# Fitting a nanobody to an acidic face of a DUF3859 protein

How do you grip a surface where carboxylates crowd around exposed leucines and tyrosines? A binder has to cover the greasy groups without stripping water from charges it cannot pair. That is the problem at this site of strands and loops on a DUF3859 domain-containing protein from Marinifilaceae.

Target: MNIKIVDYGICKAIGETKKDIVPGSTTGYFLLSDDMEFVEKTDVIHPTTGLSFGISYQFSQDSEEAKLVDFVCRIRHPKLVNPVTKEQFTETTEEKDCYSDELGYDFYTFELDWEMQLGEWIFEIIYDDQIMCSQTFTLKE

Starting nanobody (VHH): EVQLVESGGGLVQTGDSLRLSCAASGSIFKNQEAAWFRQAPGKQRELVARVTSDESKDYADFAKVRFTISRDTAKQTVYLQMSSLRPEDTAVYYCAVKLGRKFYWGQGTQVTVSS

Here is the predicted structure of the unmutated complex.
Amino acid sequence: MNIKIVDYGICKAIGETKKDIVPGSTTGYFLLSDDMEFVEKTDVIHPTTGLSFGISYQFSQDSEEAKLVDFVCRIRHPKLVNPVTKEQFTETTEEKDCYSDELGYDFYTFELDWEMQLGEWIFEIIYDDQIMCSQTFTLKE
Amino acid sequence: EVQLVESGGGLVQTGDSLRLSCAASGSIFKNQEAAWFRQAPGKQRELVARVTSDESKDYADFAKVRFTISRDTAKQTVYLQMSSLRPEDTAVYYCAVKLGRKFYWGQGTQVTVSS
């Protein structure tokens, strides 16, 4: 199983976006959308409310038959402190499933000021306990 | 908060038909990708059939002729019509839906096909 990043940068959700409540996560929820569109290929991010950025990646293997691949997306970032729960996070992780014949997508959306900490934000795709690919973004200003 | 409940499994004889149903609750997107998987004892969970957001359907080779996936978006329900069942179809059948880029799973329904 090989996993390769195929796009990265600023993106926008296509269609409806909904919250999925995930206790213990950085914000307590993940945003779910039907699809994502990359609008600017960049690894330098100027955060603002509502901005989304992230990666897309593809799986490669010999079989043409789709398989469900279990993996983890980990985003390492500067320290975030949730002002409601007082919890501190230096990473955000999400367990994921994806068909081996489809692109995977992972993104972060800034909704609140406390999430917009400047520095390096590193997206990592972990399969079988190994980092298979990564993308570093620099958040400035 | 998303819950999926499968039903319609049971013990049947070779050659019989069954219709599996999967009811969804909670906040989910209309026209989300949905699928049926199955898992026999000691084997990995395998795709049986899926229906994509544009209503395209995809089947595993063993299912192409004998099984039909369908969806009623108004009822938030996905179906698997299985015909000409064989002992090798014996498995726990799981419903899954894809919300955004995450799959949600039901608890499964047992299908047992006797010879």

All structures and outcomes here are predictions from a model, and none has been checked by experiment. Numbering runs sequentially along each chain, without an antibody scheme, and every edit is on the binder.

## 1. L99N

L99 sits in CDR3, with unknown contacts because the starting design cannot be placed reliably on the target. The mutant comes out ahead in the prediction and becomes the current lead. N99 makes no lasting target contact, so the benefit may be indirect, perhaps through loop shape.

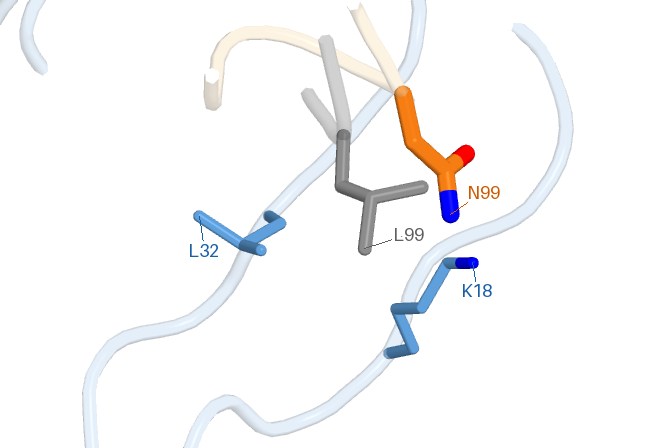
L99N near target K18 and L32, with the old side chain gray, the new one orange and target residues blue. Throughout, dashed lines are the polar contacts of just the one model drawn; the text counts only contacts that most of the models share.

## 2. N31D

N31 in CDR1 has no consistent partner on the target. Computed binding goes up, and the edit is kept. D31 has no partner either. Binder E1 no longer sits near the like-charged target D20, which may help, but nothing local explains the gain.

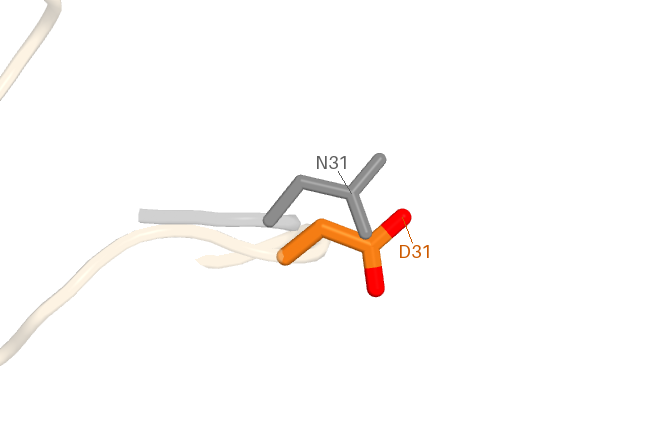
N31D, with no target residue near enough to draw.

## 3. R50F and F103I

R50 in CDR2 lies against target Y99 and forms salt bridges with D101 and E102. F103 in CDR3 covers target L68, D97 and Y99. The mutant scores far below the current lead, with no dependable binding geometry. Losing the charge pairs, the ring at 103 or both could be responsible.

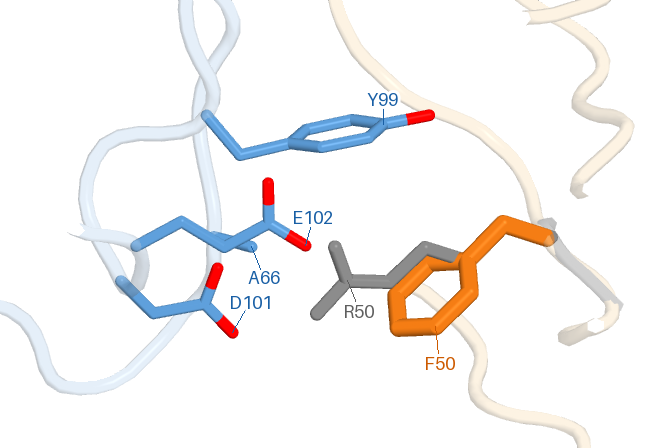
R50F overlaid on the earlier pose, with target A66, Y99, D101 and E102.

## 4. E33M and K98F

E33 in CDR1 touches and hydrogen-bonds to target Y99, close to the like-charged E102. K98 in CDR3 pairs with that same glutamate. Computed binding goes down sharply, and no convincing complex forms. Any relief from repulsion is probably outweighed by the lost polar bonds.

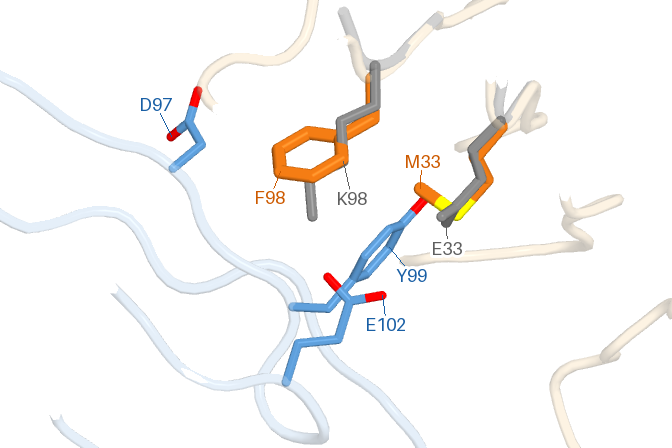
E33M and K98F overlaid on the earlier pose, with target D97, Y99 and E102.

## 5. K102R and F103I

K102 in CDR3 forms a salt bridge with target D20 and leans on L32, while F103 meets target L68, D97 and Y99. This pair comes out far behind in the prediction, its placement uncertain. Arginine preserves the charge, which casts suspicion on the branched isoleucine, although neither edit is isolated.

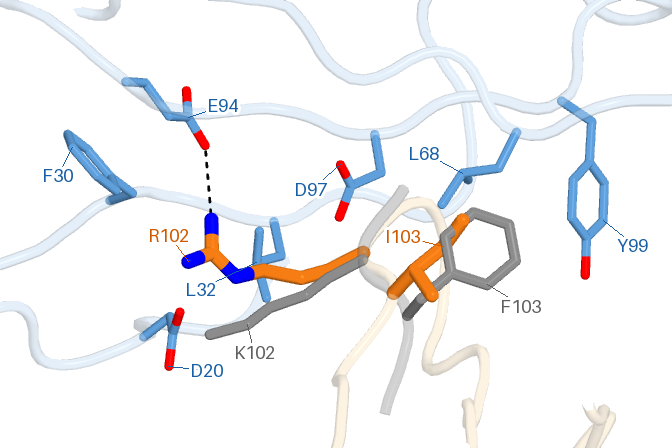
K102R and F103I among target D20, L32, L68, D97 and Y99.

## 6. R101H and F103L

R101 in CDR3 rests on target Y105 and F107, near the positive K96. F103 sits on the target's L68, D97 and Y99 patch. The mutant scores below the current lead. H101 keeps only Y105, L103 loses L68, and framework contacts with target Y99 and E65 disappear. Leucine may be too small to span the patch, though histidine could share the blame.

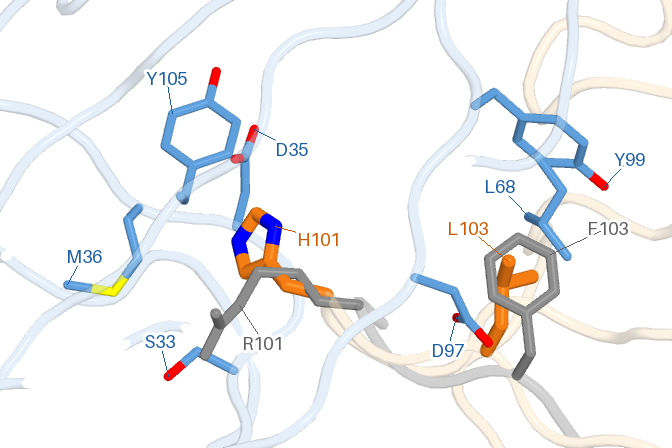
R101H and F103L with target residues including L68, D97, Y99 and Y105.

## 7. K102V and F103I

Valine replaces the lysine that meets target D20 and L32, and isoleucine again replaces the ring over L68, D97 and Y99. Computed binding drops steeply, leaving no trustworthy pose. Both mutants at 102 fare badly, with or without a charge there, which suggests that their shared F103I matters.

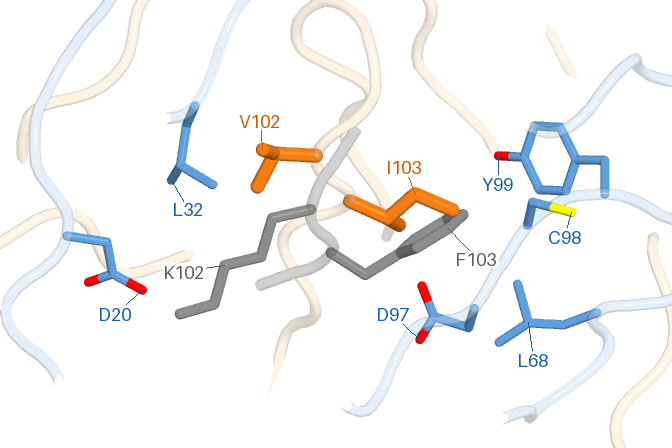
K102V and F103I beside target D20, L32, L68, D97, C98 and Y99.

## 8. R50K

This edit keeps the positive charge facing target Y99, D101 and E102. The mutant lands far behind in the prediction and cannot be docked with confidence. Charge alone is apparently insufficient. Arginine reaches farther, and its flat guanidinium can lie against a ring while donating several hydrogen bonds.

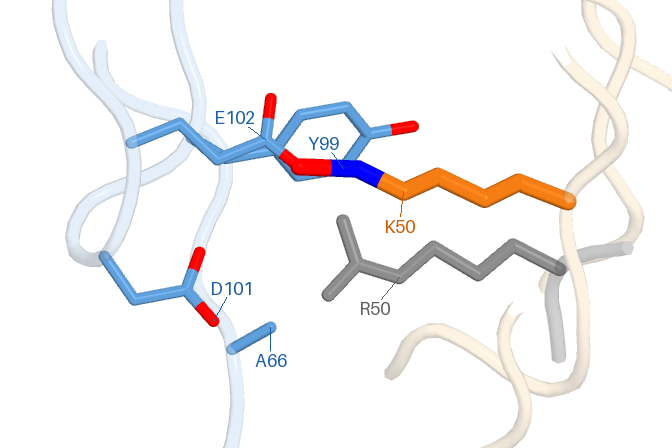
R50K with target A66, Y99, D101 and E102.

## 9. K98R and G100Y

In CDR3, K98 pairs with target E102, and G100 only grazes target S33 and D34. The mutant scores far above the current lead and replaces it.

R98 keeps the salt bridge and adds contact with target Y99. Y100 spreads across target E16, T17, K18, L32 and S33, hydrogen-bonds to E16 and makes a backbone hydrogen bond to D34. Binder R101 now engages target D34 and E102, while binder R50 gives up its bridge to E102 and binder E33 no longer crowds that charge. Filling space that glycine leaves empty plausibly helps, but the two edits' shares are unresolved.

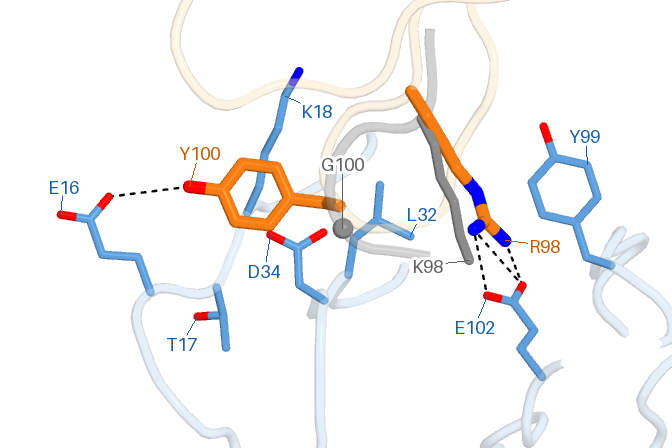
K98R and G100Y with target E16, T17, K18, L32, D34, Y99 and E102.

## 10. Y100R

Arginine replaces the tyrosine covering target E16 to K18, L32 and S33. Computed binding goes down a long way, and the pose shifts. R100 gains a salt bridge to target D34 but leaves most of that surface and sits near the positive K18. Even beside acids, this spot seems to prefer a neutral ring.

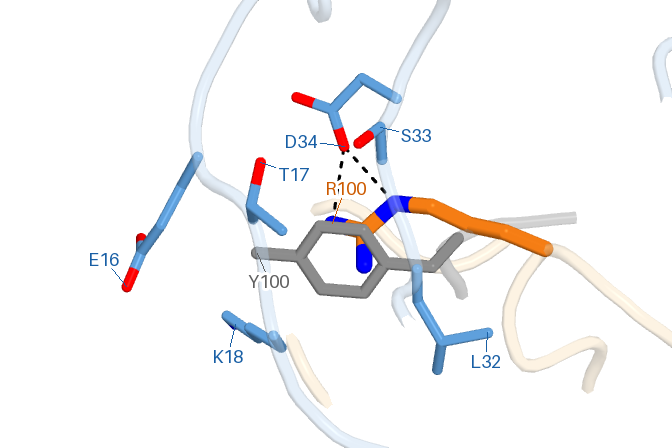
Y100R with target E16, T17, K18, L32, S33 and D34.

## 11. T52S

T52 in CDR2 makes no persistent target contact. With its methyl group removed, the mutant comes out behind in the prediction. S52 is equally unengaged, and binder Q44 gains a hydrogen bond to target K67, so the contacts do not explain the loss.

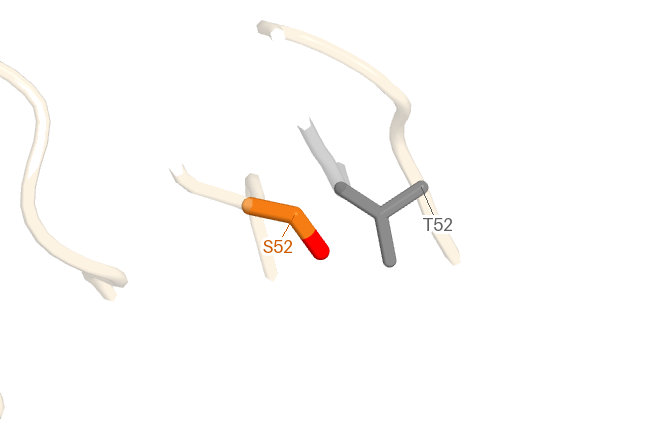
T52S, with no target residue within drawing range.

## 12. Y100F and R101N

Y100 hydrogen-bonds to target E16 from its broad resting place. R101 touches target D34 and Y105, bonds to the backbones of D34 and L103, and pairs with E102. The mutant scores about level with the current lead, which stays. F100 covers the same residues without the E16 bond, and N101 bonds to the target backbone at S33 and D34. The ring appears to matter more than its hydroxyl.

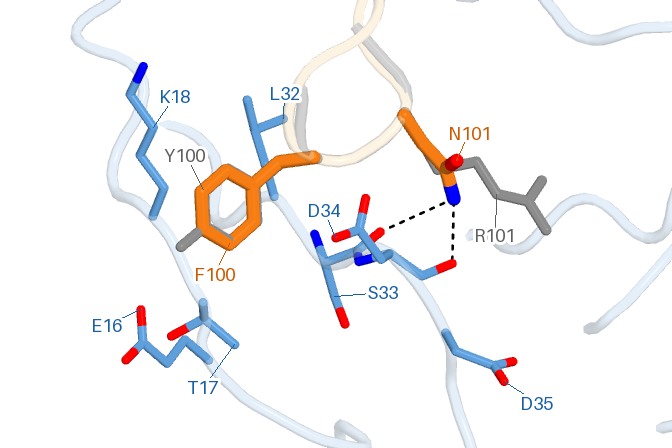
Y100F and R101N with target E16 to K18 and L32 to D35.

## 13. S56I and F103P

S56 in CDR2 has no regular partner, whereas F103 spans target L68, D97 and Y99. The pair scores far below the current lead. I56 finds no partner and P103 retains only D97, which binder R98 now also pairs with. Lost hydrophobic cover or proline's backbone constraint is a likely cause, though S56I may contribute.

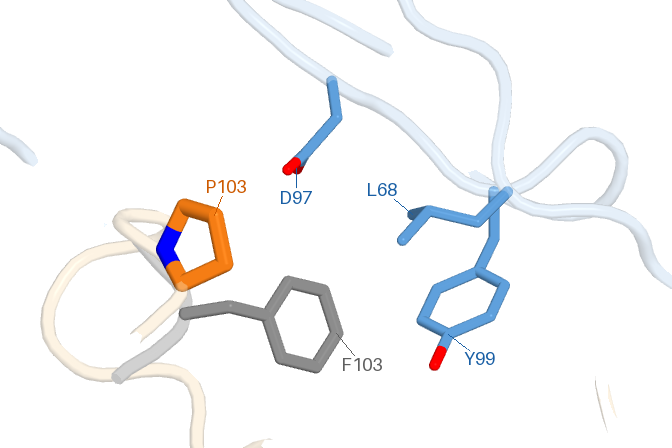
F103P with target L68, D97 and Y99.

## 14. R101L

R101, which contacts target D34, E102, L103 and Y105, now changes alone. Computed binding is essentially unchanged, and the edit is not carried forward. L101 keeps the backbone hydrogen bond to D34 and still touches D34 and Y105. Elsewhere, binder R45 reaches target L68 and binder F103 reaches C98. The salt bridge at 101 looks dispensable.

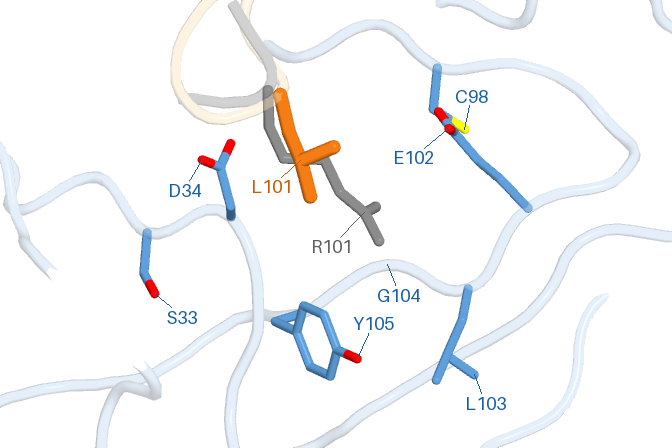
R101L with target residues including D34, E102, L103 and Y105.

## 15. Y100E and F103L

Y100 lies across target E16 to K18, L32 and S33, and F103 across L68, D97 and Y99. The mutant falls far behind in the prediction and has no reliable pose. It removes two rings and puts an acid near target E16 and D34, any of which could hurt.

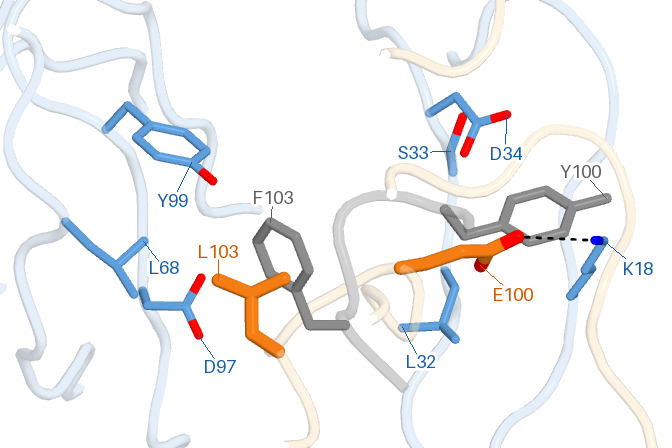
Y100E and F103L with target K18, L32, S33, D34, L68, D97 and Y99.

## 16. R50Y and Y104W

R50 contacts target Y99 and pairs with D101, while Y104 in CDR3 hydrogen-bonds to target K18. Computed binding goes down heavily, and no clear complex emerges. Tyrosine cannot supply the salt bridge, and tryptophan is bulkier and lacks a hydroxyl, so either edit may be at fault.

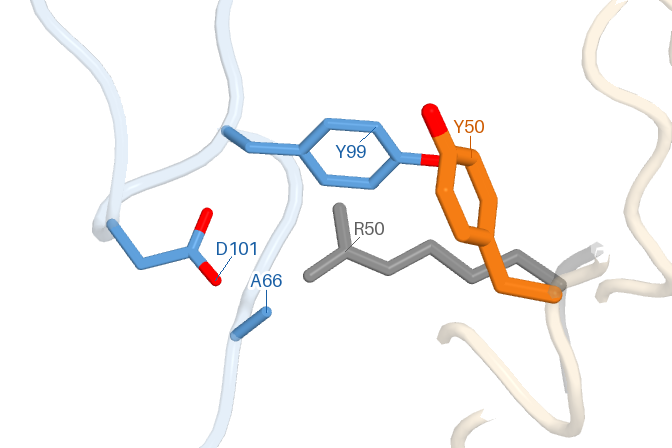
R50Y overlaid on the earlier pose, with target A66, Y99 and D101.

## What this target wants

The best design is mutant 9, which carries N31D, K98R, L99N and G100Y. It scores far above the start and has a confidently predicted interface.

Final sequence: EVQLVESGGGLVQTGDSLRLSCAASGSIFKDQEAAWFRQAPGKQRELVARVTSDESKDYADFAKVRFTISRDTAKQTVYLQMSSLRPEDTAVYYCAVRNYRKFYWGQGTQVTVSS

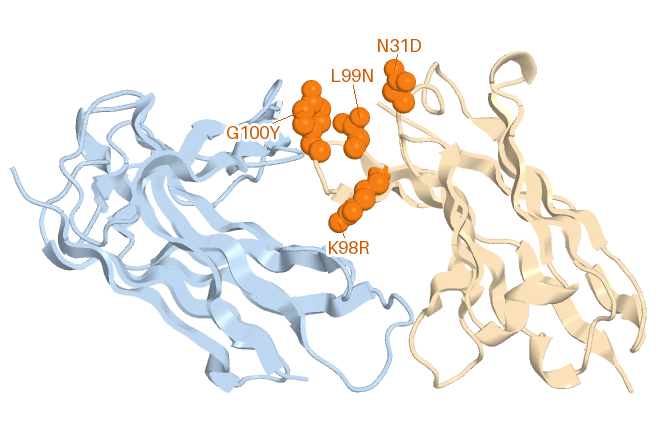
The final complex, with the target pale blue, the binder pale orange and side chains that differ from the start as orange spheres.

The predictions favor a CDR3 with two aromatic anchors: tyrosine or phenylalanine at 100, over target K18 and L32, and phenylalanine at 103, over target L68 and Y99. The case for 103 is consistent but rests entirely on paired edits.

They also favor arginine at binder 50, where even lysine falls far short. R50 and R98 both touch target Y99 while pairing with D101 and E102, respectively. Binder E33, F37, L47 and W105 add cover around target Y99 and L68, and binder K102 and Y104 make polar links to target D20 and K18. Position 101 is more forgiving, accepting leucine, or asparagine alongside Y100F, with the backbone bond to target D34 intact.

The changes to avoid, as modelled, are a charge at 100, a smaller nonaromatic residue at 103, any of the tested replacements for R50, and hydrophobic swaps at 33 and 98 together. Residues without target contacts deserve care too, since edits at 31, 52 and 99 all move computed binding.